User: What is the target, and where does the binder sit?

Target sequence: MSRTCQTTVCCLLVLLPLSGNAQTCWIKTITATTPTARFTSFNNGTVLDKYTGLIWKKCSEGQQWNAASHTCHFFATAYNWQEALQQAQTVNSSTGFAGYKDWRVPNIKELNTLLEEQCEDPAINLTVFPTTPGKVFWSSSPHAGSGTNAWGVDFYYGYPSGQNPKDNYYTQVRLVRGGQ

Starting binder: MSKVDRDLKKKMQHYIDTYKDLKADGKADPYVVAMARQNLKNGYELYKEEGDDKEVEKKAKELLK

Backbone model:
Amino acid sequence: MSRTCQTTVCCLLVLLPLSGNAQTCWIKTITATTPTARFTSFNNGTVLDKYTGLIWKKCSEGQQWNAASHTCHFFATAYNWQEALQQAQTVNSSTGFAGYKDWRVPNIKELNTLLEEQCEDPAINLTVFPTTPGKVFWSSSPHAGSGTNAWGVDFYYGYPSGQNPKDNYYTQVRLVRGGQ
Amino acid sequence: MSKVDRDLKKKMQHYIDTYKDLKADGKADPYVVAMARQNLKNGYELYKEEGDDKEVEKKAKELLK
Repeated sequence: MSRTCQTTVCCLLVLLPLSGNAQTCWIKTITATTPTARFTSFNNGTVLDKYTGLIWKKCSEGQQWNAASHTCHFFATAYNWQEALQQAQTVNSSTGFAGYKDWRVPNIKELNTLLEEQCEDPAINLTVFPTTPGKVFWSSSPHAGSGTNAWGVDFYYGYPSGQNPKDNYYTQVRLVRGGQ
Repeated sequence: MSKVDRDLKKKMQHYIDTYKDLKADGKADPYVVAMARQNLKNGYELYKEEGDDKEVEKKAKELLK
């Protein structure tokens, strides 16, 4: 009689959170504005936008590029406007990124070029810009009609937004170089 | 015209065309029509400040009336 009835199968079924960005795209009704073919991605975590000549970091600030998997790890960091502008200087004053030390916060026109009008949540090409949160991102452009606001782009719904209080702490950053 | 200015104008024209086409399509999803109009409105607000083509700006303004 040998009934130790329990093989404790160590089920290491990690309950993965089923949280994913459920991007919504209207492929049949709205023309894509940032098709993947417009971009040349590099293994160093940068991407050339061939249409504008701008070079972008693929990850949002606060995330970490993984060259082996071509993904952006961790969470994007929220900044107020002064902190956003300082983040570019922080990246440049260390070893830089991808061999460059001339990163900057995009102006509103430059940031607007990344909007994918076909999609929302987020309104960006996720193949090119992996794991981009559906949040507002800062531009370097102050709002001409209001001294307490700066321009950003809402990548949740996909529109330029001029009414972002400079002291808010819920806005993200993507850095750019070139095109000047 | 810079490449970025060309993109801004192209996007403004895209908003105009998209809303006009969806509005004329009697079968378009009402959510998508409303989204296209909101994108036109928001794009127009930026274009007033940063755009360089007054005819495109005027088209957008008229379509929003």

Expert: The target is an Lcl C-terminal domain-containing protein from Pseudomonadota. Its site combines nonpolar side chains, including Trp26, Ile108 and Trp151, with charged ones such as Arg38, Lys109 and Glu117. The 65-residue minibinder meets it with helices 1 and 2. All structures and outcomes here are computed predictions, not measurements.

User: Taking the start as the working design, what does the replacement L46E do?

Expert: It ranks far lower. The binder's Leu46, on helix 2, nestles against target Ile108, Asn112, Trp151 and Pro160. With glutamate, no reliable binding arrangement emerges, plausibly because this largely nonpolar patch accommodates a charge poorly.

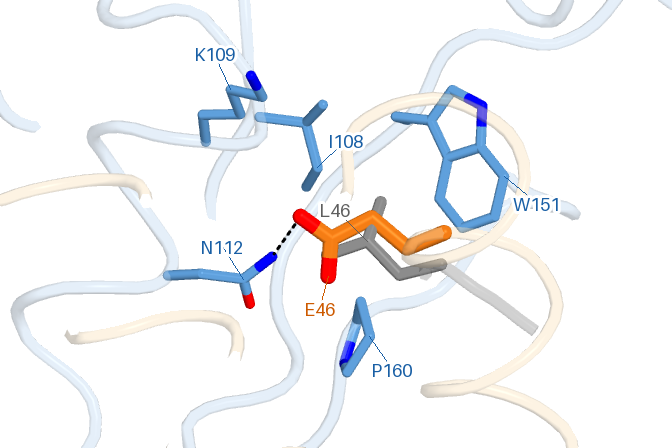
L46E, with the old side chain in gray, the new in orange, and target Ile108, Lys109, Asn112, Trp151 and Pro160 in blue. Dashes in these pictures mark polar contacts in a single prediction; the text follows the consensus of the predictions, so the two can differ.

User: What about V32L on helix 2?

Expert: This design scores below the start. Valine touches target Trp26 and Ile30, while leucine keeps Trp26 but trades Ile30 for Thr29. The longer side chain may fit less well, even though binder Glu50 gains a salt bridge to target Lys109.

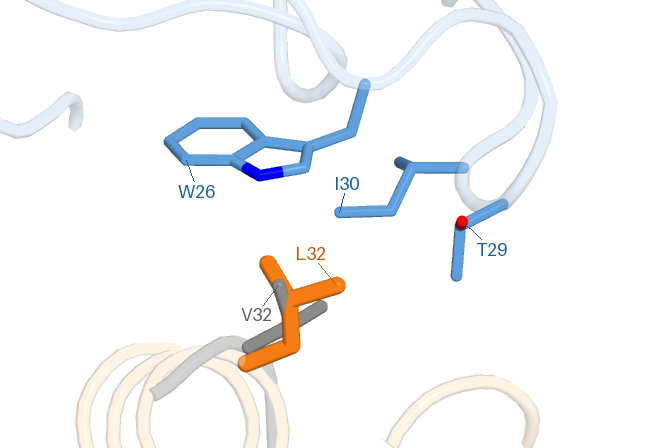
V32L beside target Trp26, Thr29 and Ile30.

User: And L46A?

Expert: It is predicted to be very harmful, and the binder cannot be placed with confidence. Alanine adds no charge but is probably too short to fill leucine's space around target Ile108 and Trp151.

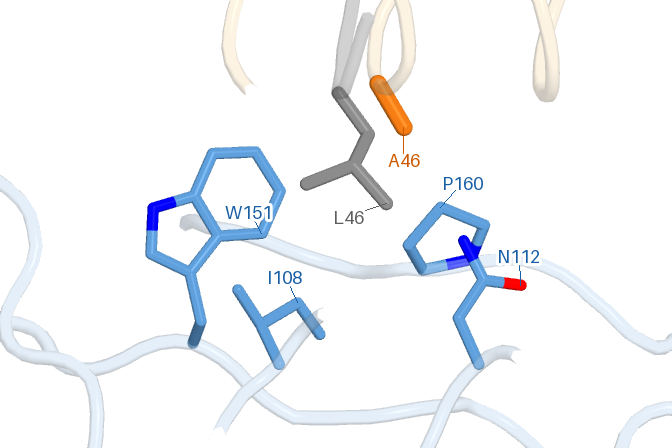
L46A with target Ile108, Asn112, Trp151 and Pro160.

User: How does E45R fare?

Expert: It underperforms in silico. Glu45, on the binder's helix 2, only grazes target Trp151, and arginine finds no lasting partner. The charge reversal may matter, but the contacts do not explain the drop.

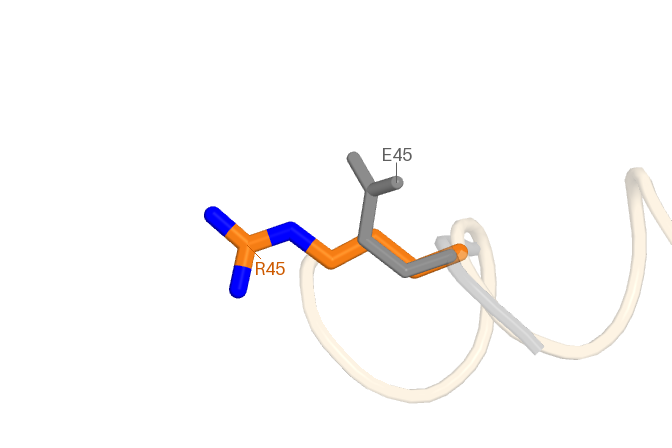
E45R, with no target residue near enough to draw.

User: What happens with V4Y on helix 1?

Expert: The design scores far below the start. Valine fits among target Thr52, Lys109 and Glu110, whereas tyrosine leaves the binder's placement uncertain. Its ring is likely too bulky for that space.

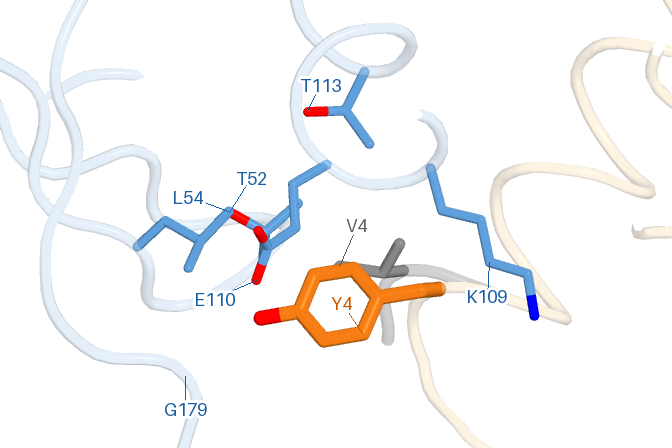
V4Y amid target Thr52, Leu54, Lys109, Glu110 and Thr113.

User: And Y15F together with L46A?

Expert: The pair ranks far lower, with no dependable docking. Phenylalanine lacks the hydroxyl that lets binder Tyr15, on helix 1, hydrogen-bond to target Glu117. However, L46A alone already causes a large drop, so the effect of Y15F is unknown.

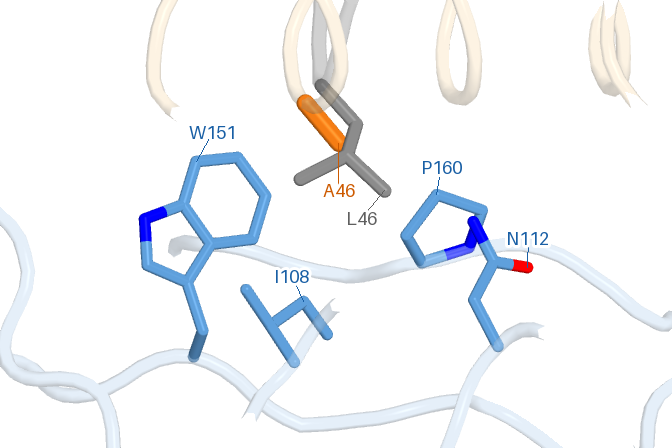
L46A near target Ile108, Asn112, Trp151 and Pro160.

User: What about Y15Q with L46I?

Expert: This design underperforms heavily in silico, and its binding position is unresolved. Glutamine removes the ring lying against target Glu117, while isoleucine branches closer to the backbone than leucine and may fit the nonpolar patch poorly. Either or both could be responsible.

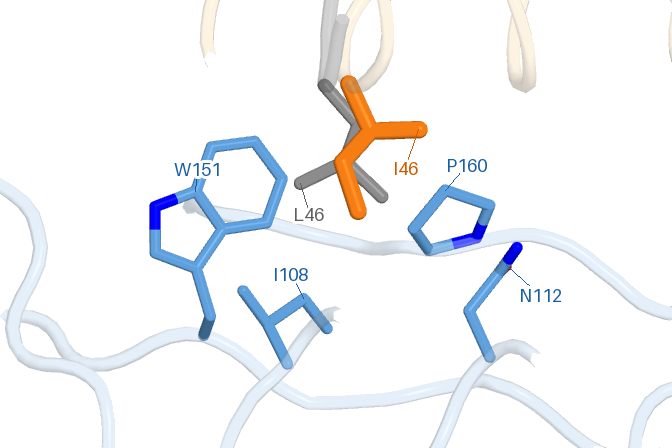
L46I facing target Ile108, Asn112, Trp151 and Pro160.

User: What does E49S do?

Expert: It ranks higher and becomes the working design. Glu49, on the binder's helix 2, rests against target Trp151 and hydrogen-bonds to it, while serine hardly reaches it. Lost contact does not explain a gain, though serine may spare the cost of partly burying a charge.

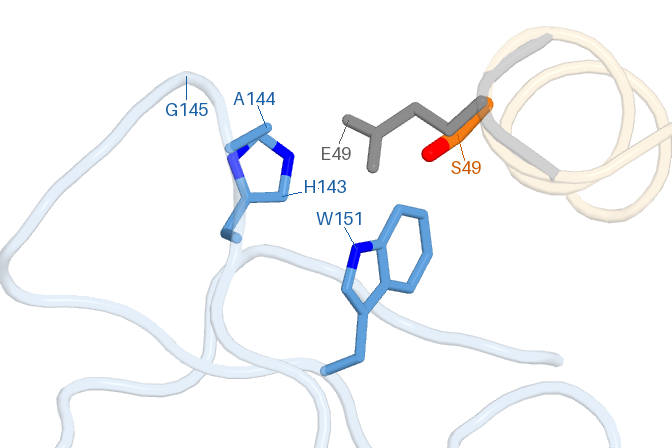
E49S with target His143, Ala144, Gly145 and Trp151.

User: And adding L22Q and N42Q?

Expert: Together they score above the working design, and both are kept. On helix 1, binder position 22 only brushes target Thr29 before and after. On helix 2, Gln42 lies against target Tyr159, as asparagine does. Binder Gln38 now also meets that ring, and binder Val4 reaches target Thr113. This broader packing may help, but neither replacement can be credited alone.

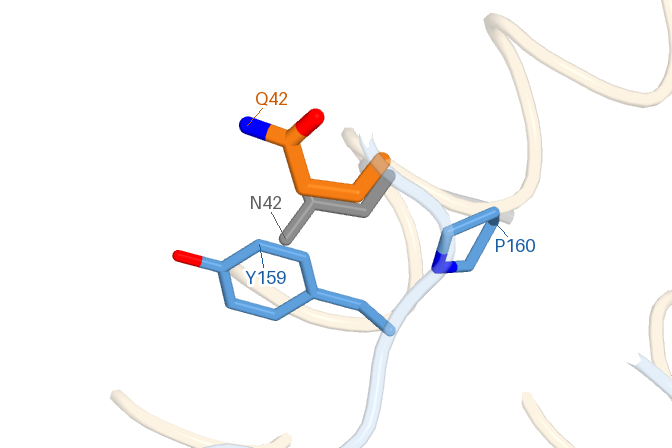
N42Q beside target Tyr159 and Pro160.

User: How about K11H on helix 1?

Expert: It outperforms the working design in silico and is carried forward. Lysine hydrogen-bonds to the backbone of target Asn112 and touches Glu117. Histidine instead sits against target Thr33, Leu115 and Glu117 and hydrogen-bonds to that glutamate, so a compact polar ring seems to suit this spot.

Elsewhere, binder Lys10 reaches target Tyr51, binder His14 swaps packing against target Thr31 for a hydrogen bond to its backbone, and binder Asn39 takes over from Gln38 against target Tyr159.

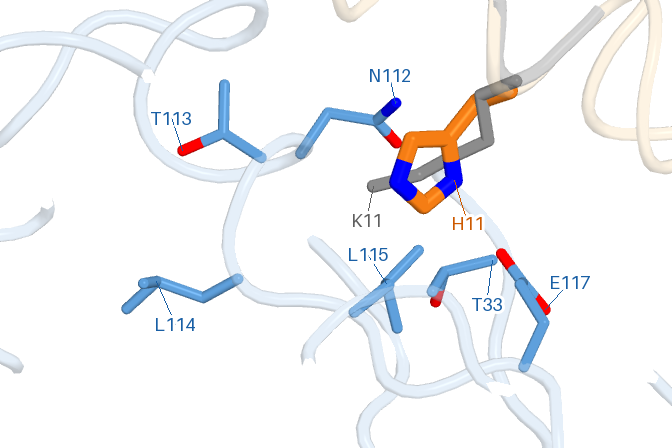
K11H among target Thr33, Asn112, Leu115 and Glu117.

User: What does K3V change?

Expert: The ranking holds about level, so lysine stays. On helix 1, valine keeps lysine's contact with target Thr52 and adds Tyr51. Binder Asn39 gains a hydrogen bond to the backbone of target Tyr157, but losses, including binder Asp7's salt bridge to target Arg38, may cancel these gains.

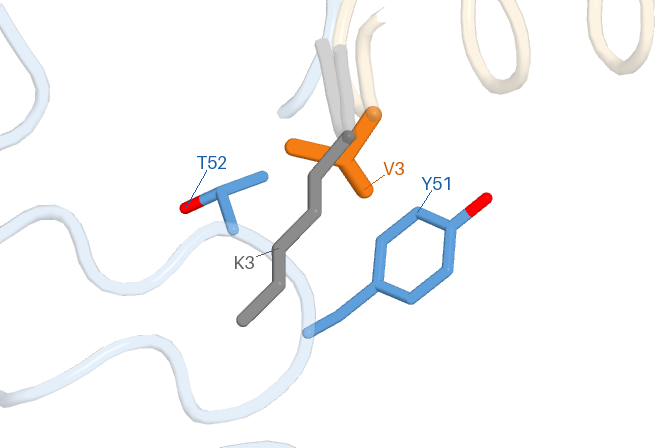
K3V next to target Tyr51 and Thr52.

User: And R6K?

Expert: It is predicted to be harmless, but brings no gain and is not kept. Both side chains are positive and only skim target Tyr51 from helix 1, consistent with a peripheral position.

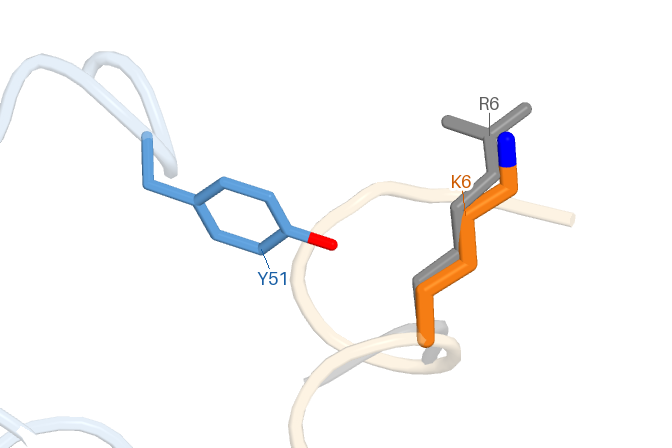
R6K near target Tyr51.

User: What about Y31N with E50N, both on helix 2?

Expert: That design ranks far lower. Binder Tyr31 leans on target Trp26 and Glu120 and hydrogen-bonds to the latter, whereas asparagine holds no stable contact. Binder position 50 keeps target Lys109 but loses Ile108. Losing the aromatic ring is a plausible cause, though neither replacement is isolated.

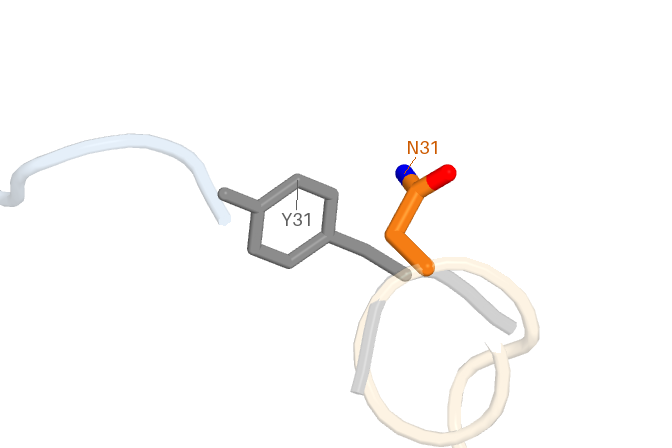
Y31N with the old binder overlaid on the new pose, and no target residue near enough to draw.

User: How does Q42Y fare?

Expert: It scores about the same, and glutamine stays. Either side chain lies against target Tyr159, so the added ring finds no new partner.

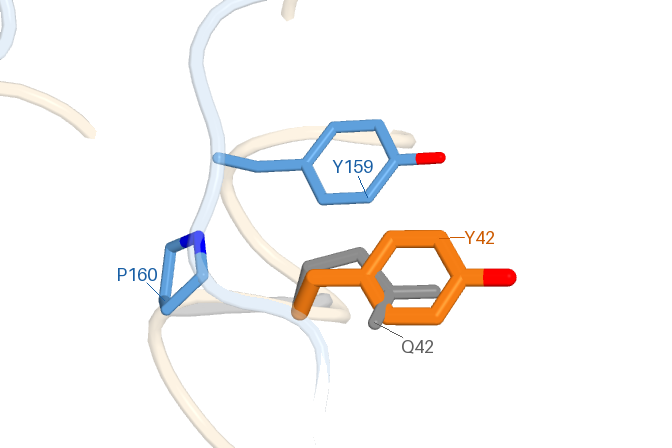
Q42Y alongside target Tyr159 and Pro160.

User: And D5E on helix 1?

Expert: It is predicted to be harmful. Both acids form a salt bridge with target Lys109, so the contacts offer no clear explanation. Glutamate's longer, more flexible chain may cost more to hold in place.

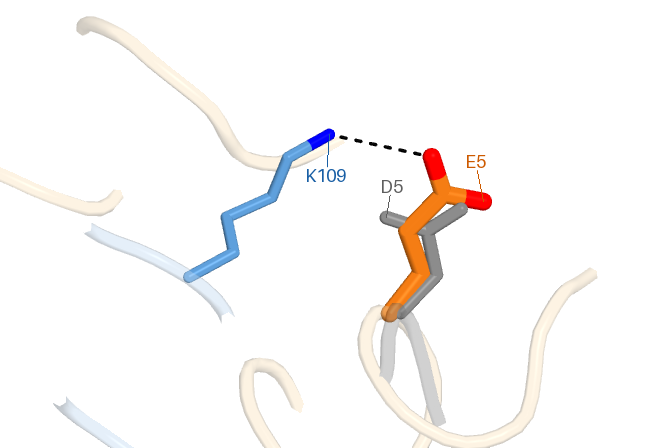
D5E with target Lys109.

User: What happens with Y15M?

Expert: It ranks level with the working design and is not adopted. Methionine keeps tyrosine's packing against target Glu117 without the hydrogen bond, which suggests that bond is dispensable in this design.

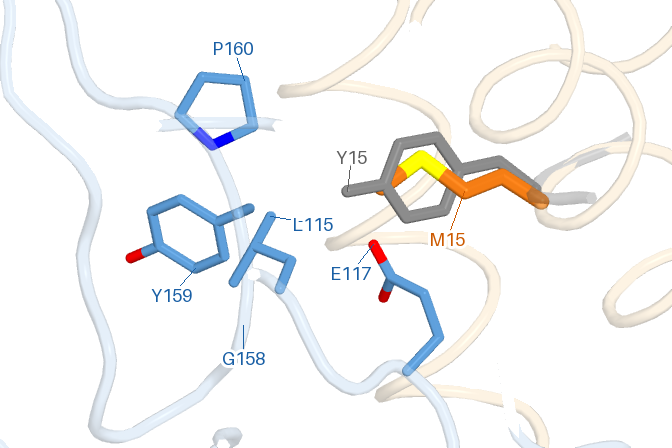
Y15M near target Leu115, Glu117 and Tyr159.

User: And M35F on helix 2?

Expert: The prediction is that it is harmless but no better, so methionine remains. Methionine touches target Trp26, and phenylalanine extends this to Ile30 and Tyr157, while binder Asn39 gains a hydrogen bond to the Tyr157 backbone. Why the added contact brings no benefit is unclear.

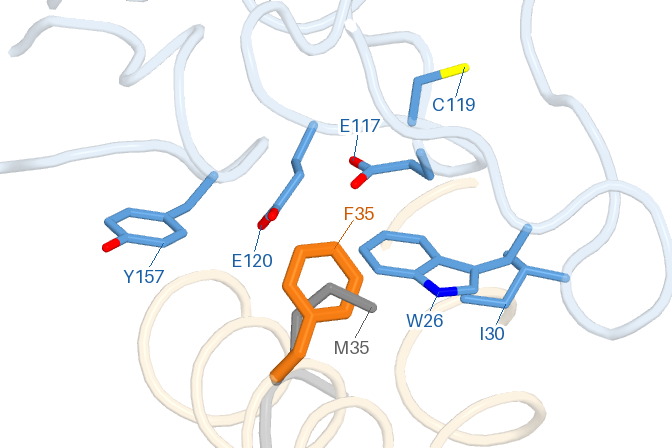
M35F with target Trp26, Ile30 and Tyr157.

User: Which design is best overall?

Expert: It is the one carrying K11H, L22Q, N42Q and E49S, which ranks far higher than the start and has a confidently predicted interface.

Final binder: MSKVDRDLKKHMQHYIDTYKDQKADGKADPYVVAMARQNLKQGYELYKSEGDDKEVEKKAKELLK

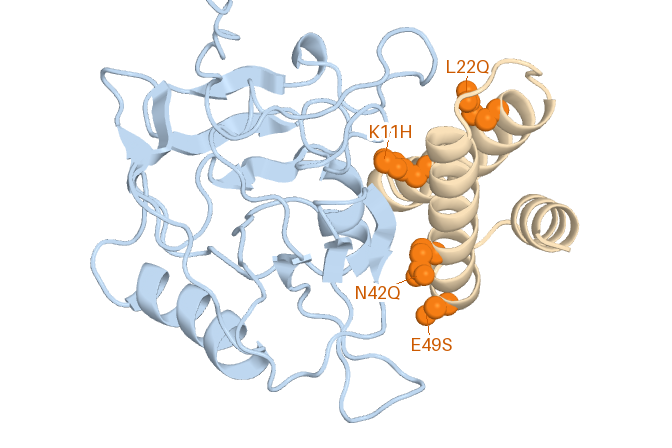
The final complex, with the target in pale blue, the binder in pale orange and side chains that differ from the start as orange spheres.

User: What does this target want from a binder?

Expert: On the binder's helix 2, the predictions favor leucine at 46, filling the patch formed by target Ile108, Asn112, Trp151 and Pro160. They also favor a small serine over glutamate at 49. Binder Tyr31 by target Trp26 and Glu120, and binder Glu50 by target Ile108 and Lys109, look worth keeping, although the evidence covers them only as a pair. The same caution applies to the binder's glutamines at 22 and 42.

On helix 1, they favor a compact valine at 4, a short aspartate at 5 for target Lys109, and histidine at 11 for target Glu117. Binder positions 3, 6, 15, 35 and 42 each tolerate an alternative.

The predictions argue most strongly against glutamate or alanine at binder position 46, tyrosine at 4, and asparagine at both 31 and 50. They also disfavor leucine at 32, arginine at 45 and glutamate at 5. Overall, they favor side chains that fit their local space over those that simply touch more of the target.